Q: The target is a glutamine amidotransferase from Pseudomonadota, with this sequence: MTNSISTENNQQPLRFAIVIYPDAEVLDFAGPYEVFTTAVRVNQFNWRVQLVAETAMIKARAGFMVQSHATFADAEKPDILVVVGGDHTREVNNPVLLAWVKQASASAKIVASVCTGAFLLAEAGIVNTHNMTTHWEDIADLRRLYPSLNVHENCRVVNQGTLYSSGGISAGIDMALTLVADITKKTDAEATARQMEYRWDDSCLRV

The starting minibinder is: GLQELLERIEALEEEAREANPYFNAMIEEAKDIIAEAEAIDPGADPEFHAQVLLRAESLLQRLPVLRELRVRMGGDEAARQ

Predicted structure:
């Protein structure tokens, strides 16, 4: 009897990869990380949440030193891929990051961007004509550089199919809570937000 | 187009027939969106008609993925509701 595949899927952790890089915005990665790890603690989910980067140590924006949980060389393929923003302008020219993000997106069930992470998804060729958002300051640039995208402004979170995108910084927290709600249920996300003492804006543009 | 979306809804209803309220609500939302699309003359406002169909397609892409993720969480998600 070969029952291992169907039975053991229930025992494997869901893998969340939050991609960081030099000058990544601190709350862009720390916000979603806190949401997902708080969701694990409050709801007893079997999730593995990792910061993934090209190197073991990243100097995030403002000199915030962060040790990644895994590098591109040794990271497991994620089920949920979150690409954060920050100073994306160097990383749109980093073929190592773009190749890894594209490969990870092909195996992921859900792909998400926070802030200017949307530029990295677009440059990697993961999105083309999708509906997305980014940080309010970067809306015009995203439209200009990737004119096939349908870029929405004045939205904290946009969802199309299995693609999610958010505005910057604190908007990534609302997007991460929306992912918890979608993956599990709204009351789980509400319990997570309550534990964080965060007033969740659960509005999401569903396209 | 529209007939394909209706067929996908029927397939998802058969798979979810054990009355998972969360997934049943998403299926009903997809039906409501399709009913909205059926009320639109595509020749009169083709952009709006296409946008409504996109919403239905988007939902129907998301639902089986979310169901799969919940199975992998080791969960009878219905029992936790």

A: Each complex of target and binder is a computed model, so every outcome is a prediction rather than a measurement.

Q: What does E14D do in the binder's first helix?

A: It is predicted to be neutral, so the starting design remains the incumbent. Aspartate keeps the negative charge on a shorter side chain, and neither residue makes steady contact with the target.

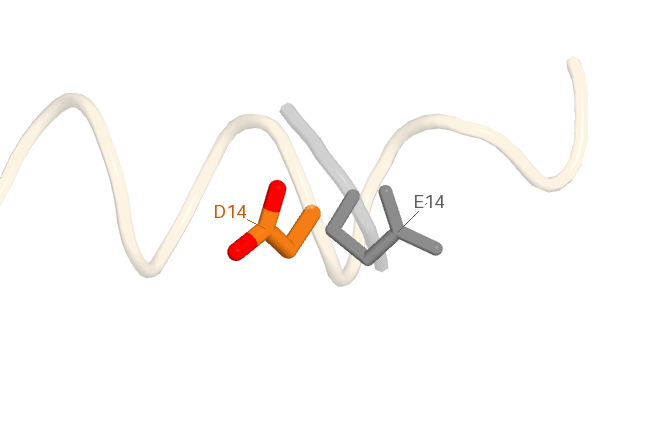
E14D has no target residue near enough to draw; close-ups show old side chains in gray, new ones in orange and target residues in blue. Throughout, dashed lines are the polar contacts of just the one model drawn; the description keeps to bonds found in a majority of the models.

Q: What about A30V+V71A, in helices 2 and 3?

A: The pair is predicted to weaken binding and is dropped. Binder position 30 has no lasting target contact before or after, while position 71 only grazes target N10 in both forms. These contacts do not explain the loss.

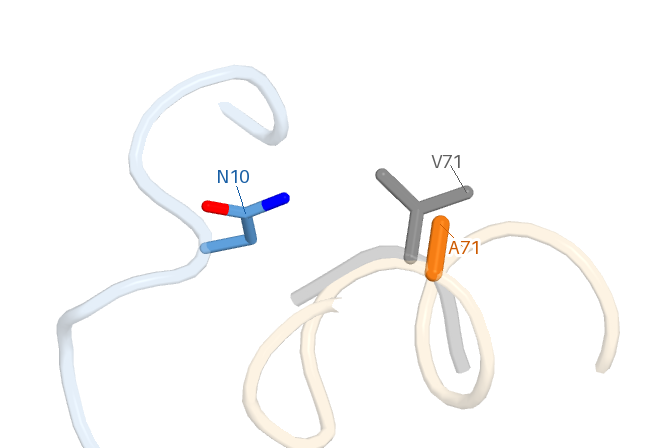
V71A is shown beside target N10.

Q: How does L66R+E68G in helix 3 fare?

A: It is predicted to be strongly deleterious. In the incumbent, binder L66 rests against target D182 and I183, and binder E68 forms a salt bridge with target K109. The variant cannot be placed reliably on the target. Arginine may disturb the leucine's packing site, while glycine removes a charge pair and tends to destabilize helices. Either or both could be responsible.

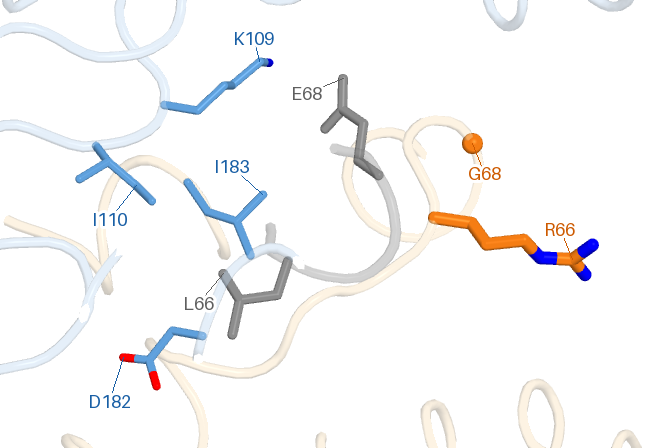
L66R+E68G is laid onto the earlier pose, with target K109, I110, D182 and I183.

Q: And E14D+V71A together?

A: This variant is predicted to strengthen binding and becomes the incumbent, carrying both substitutions forward. Binder D14 still has no steady partner, A71 still brushes target N10, and binder Y22 loses its hydrogen bond to the backbone of target D182. None of that accounts for the gain. Since E14D alone is neutral, V71A seems helpful at least in its company, which casts suspicion on A30V in the earlier pair.

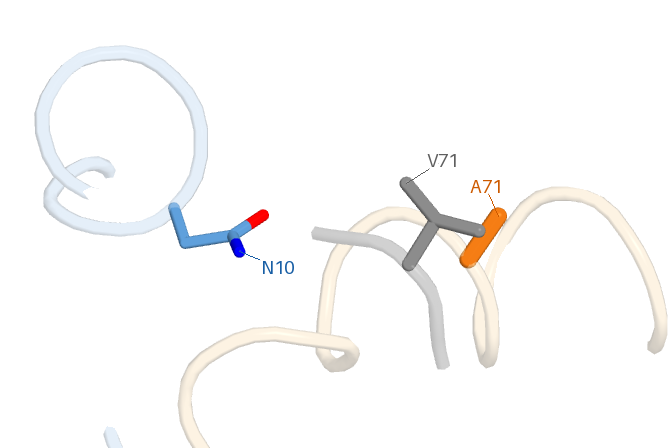
V71A appears with target N10.

Q: What happens with L54F+D76V, both in helix 3?

A: Weaker binding is predicted, so the incumbent stays. Binder L54 lies against target V207, and phenylalanine keeps that contact while also reaching target Q160. Valine at binder position 76 loses the aspartate's faint contacts with target N10 and N46. Extra packing is evidently no guarantee of improvement, though the two effects cannot be separated.

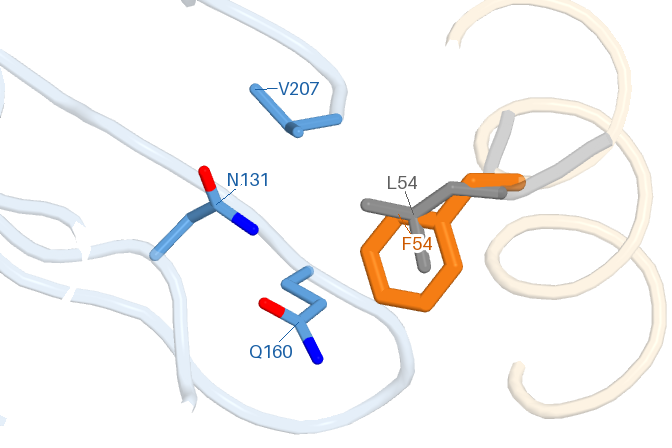
L54F is drawn with target N131, Q160 and V207.

Q: What about R70A+R72K in the same helix?

A: This is predicted to weaken binding greatly. Binder R70 hydrogen-bonds to the backbone of target D182, I183 and T184 and leans on the latter two. Binder R72 lies against target L14 and forms a salt bridge with target D79, despite the target's positive R15 nearby. The variant has no dependable pose. Alanine cannot make those side-chain hydrogen bonds, and lysine keeps the charge with different reach and geometry, but neither substitution can be blamed individually.

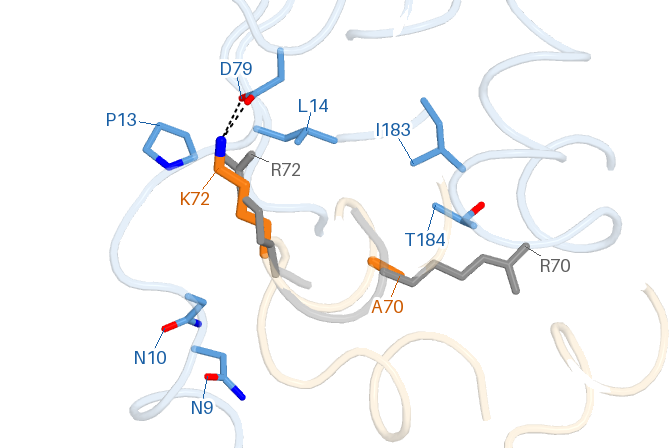
R70A+R72K is shown among target N9, N10, P13, L14, D79, I183 and T184.

Q: And R62L+R70P, also in helix 3?

A: A large loss of binding is predicted here too. Binder R62 hydrogen-bonds to target N159 and sits against G161, near the target's positive R206. Leucine would remove any repulsion there, but also the hydrogen bond. Proline would give up binder R70's bonds and, lacking a backbone amide hydrogen, could distort the helix. The variant's placement is uncertain, so these remain inferences.

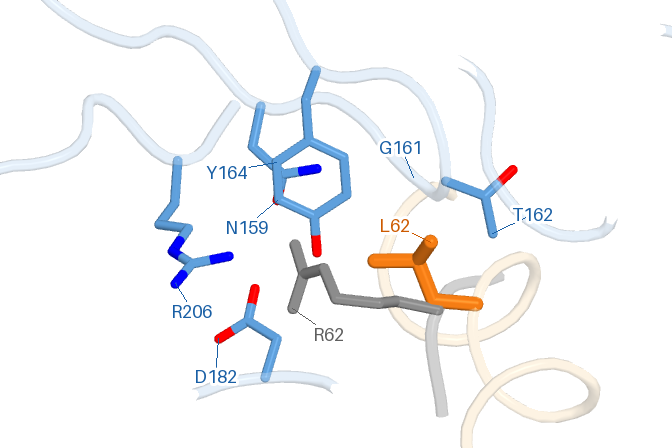
R62L is laid onto the earlier pose, with target N159, G161, T162, Y164, D182 and R206.

Q: What does R72L do alone?

A: It is predicted to be deleterious and is not kept. Leucine preserves the contact with target L14 and removes the like-charge pairing with target R15, but loses the salt bridge to target D79. That attraction apparently outweighs the nearby repulsion, so a purely hydrophobic side chain seems insufficient here.

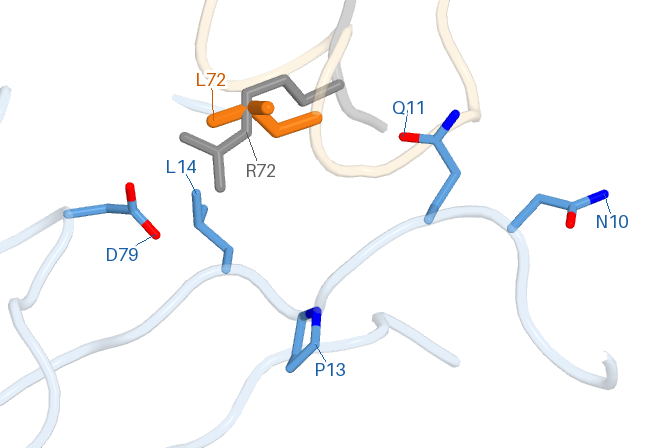
R72L appears with target N10, Q11, P13, L14 and D79.

Q: How about L54M+S58T, earlier in helix 3?

A: Together they are predicted to weaken binding sharply. Binder L54 contacts target V207, while binder S58 sits against target Q160 and hydrogen-bonds to the backbone of G161 and V207. No reliable arrangement emerges for the variant. Threonine retains a hydroxyl, but its branch next to the backbone could hinder those bonds or the helix, and flexible methionine may pack differently from leucine. The cause is not isolated.

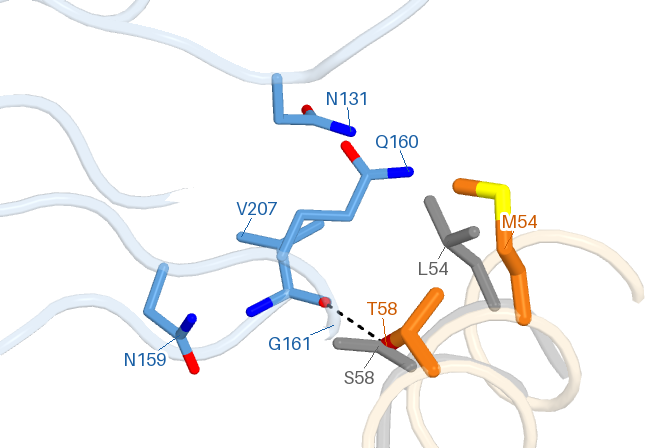
L54M+S58T is drawn with target N131, N159, Q160, G161 and V207.

Q: What follows from Y22N, in the loop after helix 1?

A: It is predicted to strengthen binding greatly, and joins E14D+V71A in the new incumbent. The tyrosine only skims target D182, and asparagine has no steady target contact. The gains appear in helix 1: binder E13 now meets target R206, while binder R17 forms a salt bridge with target D182 and a backbone-to-backbone hydrogen bond with target K186. Replacing the bulky ring plausibly lets that helix settle against the target.

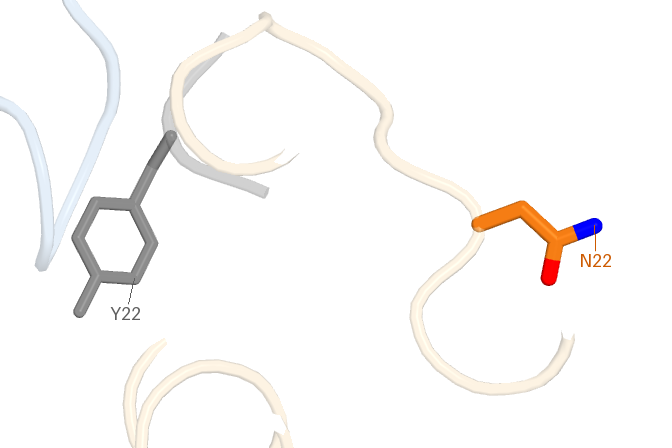
Y22N is shown with the old binder laid onto the new pose and no target residue near enough to draw.

Q: What about A37V in helix 2?

A: Binding is predicted to be essentially unchanged, and the incumbent stands. Neither alanine nor the larger valine engages the target consistently.

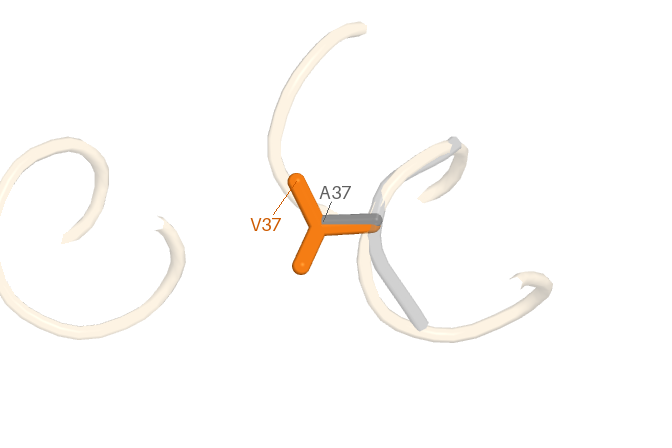
A37V is shown with no target residue within drawing range.

Q: And R17W+S58H, in helices 1 and 3?

A: The combination is predicted to be neutral and is not adopted. Binder R17 has salt bridges to target D182 and D202, but lies near the target's positive K186 and R206. Tryptophan trades these charge interactions for a hydrogen bond to D182 and packing against target K186, W200 and D202. It keeps the contact with target A181 and the backbone bond to K186.

Binder H58 rests against target Q160 and V207 and retains the hydrogen bond to V207's backbone, but loses the one to G161. Binder L54 also loses contact with V207. Gains and losses may cancel, within each site or between them.

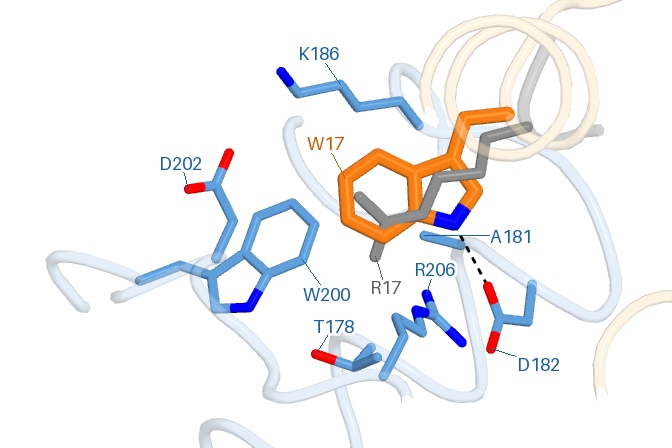
R17W is drawn with target T178, A181, D182, K186, W200, D202 and R206.

Q: What does R70Y do in helix 3?

A: Little change in binding is predicted, so arginine stays. Tyrosine gives up the hydrogen bonds to the backbone of target I183 and T184, along with the packing on T184, and gains no steady replacement. Those contacts thus look dispensable in this incumbent. The earlier losses involving binder position 70 may owe more to the accompanying substitutions or to proline, although those variants also lack Y22N.

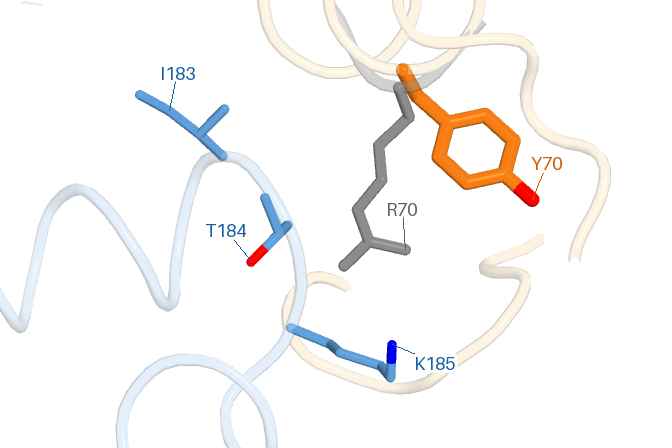
R70Y appears beside target I183, T184 and K185.

Q: How does D76H fare, near the end of that helix?

A: It is predicted to be neutral and is left out. The aspartate has no persistent contact in this incumbent, and histidine only brushes target Q44, F45 and N46, probably too lightly to matter.

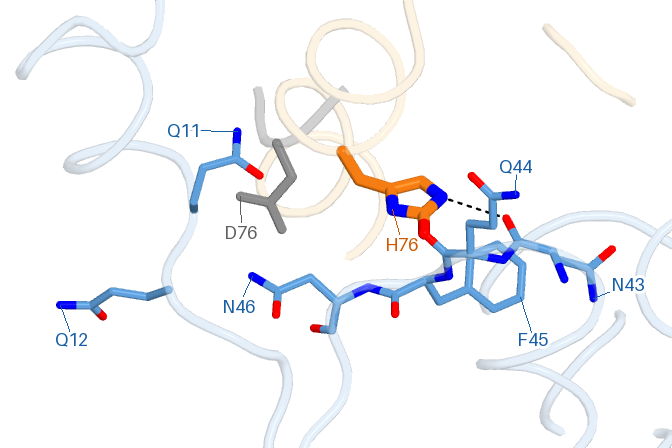
D76H is shown with target Q11, Q12, N43, Q44, F45 and N46.

Q: What about P64I+R67K, within helix 3?

A: The pair is predicted to leave binding about the same, and the incumbent holds. Neither position contacts the target steadily, before or after. Nearby, binder Q61 gains packing against target T162, binder L66 replaces L69 against target I183, and binder S58 loses its bond to the backbone of target G161. The interface seems to rearrange without net benefit.

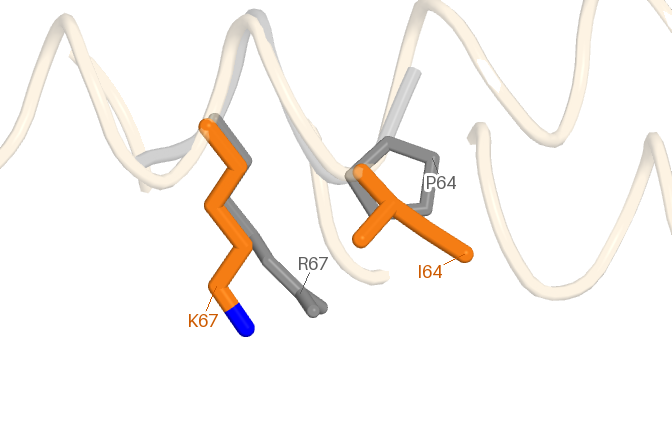
P64I+R67K is shown with no target residue close enough to include.

Q: And A19Q+A79F?

A: This variant is predicted to be neutral and is not retained. Binder position 19, in the loop, lies against target K185 as either alanine or glutamine. Position 79, in helix 3, finds no steady partner even as phenylalanine, so the added bulk appears to contribute little.

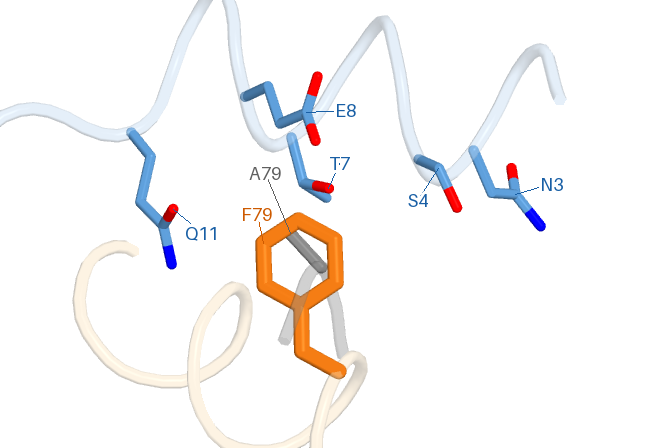
A79F is drawn with target N3, S4, T7, E8 and Q11.

Q: Which design is best overall?

A: The incumbent with E14D+Y22N+V71A, which is predicted to bind far more strongly than the starting design. Its sequence is: GLQELLERIEALEDEAREANPNFNAMIEEAKDIIAEAEAIDPGADPEFHAQVLLRAESLLQRLPVLRELRARMGGDEAARQ

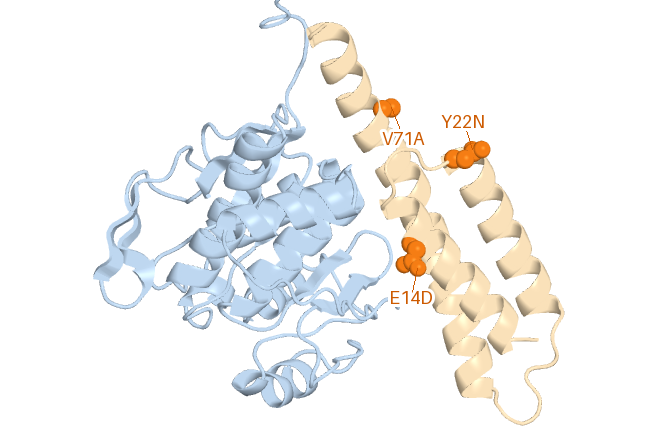
The whole final complex shows the target in pale blue, the binder in pale orange and the side chains that differ from the start as orange spheres.

Q: What does this target want from a binder?

A: The predictions favor an interface carried by helix 3 and supported by helix 1. Hydrophobic binder residues supply much of the packing: L54 against target V207, V65 against K109 and T162, L66 against D182, L69 against L14, K109, I110 and I183, and M73 against L14, F45, W47 and T184. The case for binder V65, L69 and M73 rests on modeled contacts alone, since no variant changes them.

Among polar residues, the clearest preference is for binder R72, paired with target D79. The favored design also keeps binder E68 opposite target K109, binder R62 bonded to target N159, and binder S58 bonded to the target backbone. Asparagine at binder position 22 is favored over tyrosine, apparently because it lets binder E13 reach target R206 and binder R17 reach the target's acidic D182 and D202. Binder position 70 tolerates tyrosine, and R17W+S58H is tolerated as a pair.

The predictions argue against leucine at binder position 72. From paired substitutions only, they also suggest avoiding new glycine or proline in helix 3, a charge at 66, and threonine at 58 alongside methionine at 54. Larger side chains away from the interface bring no predicted gain.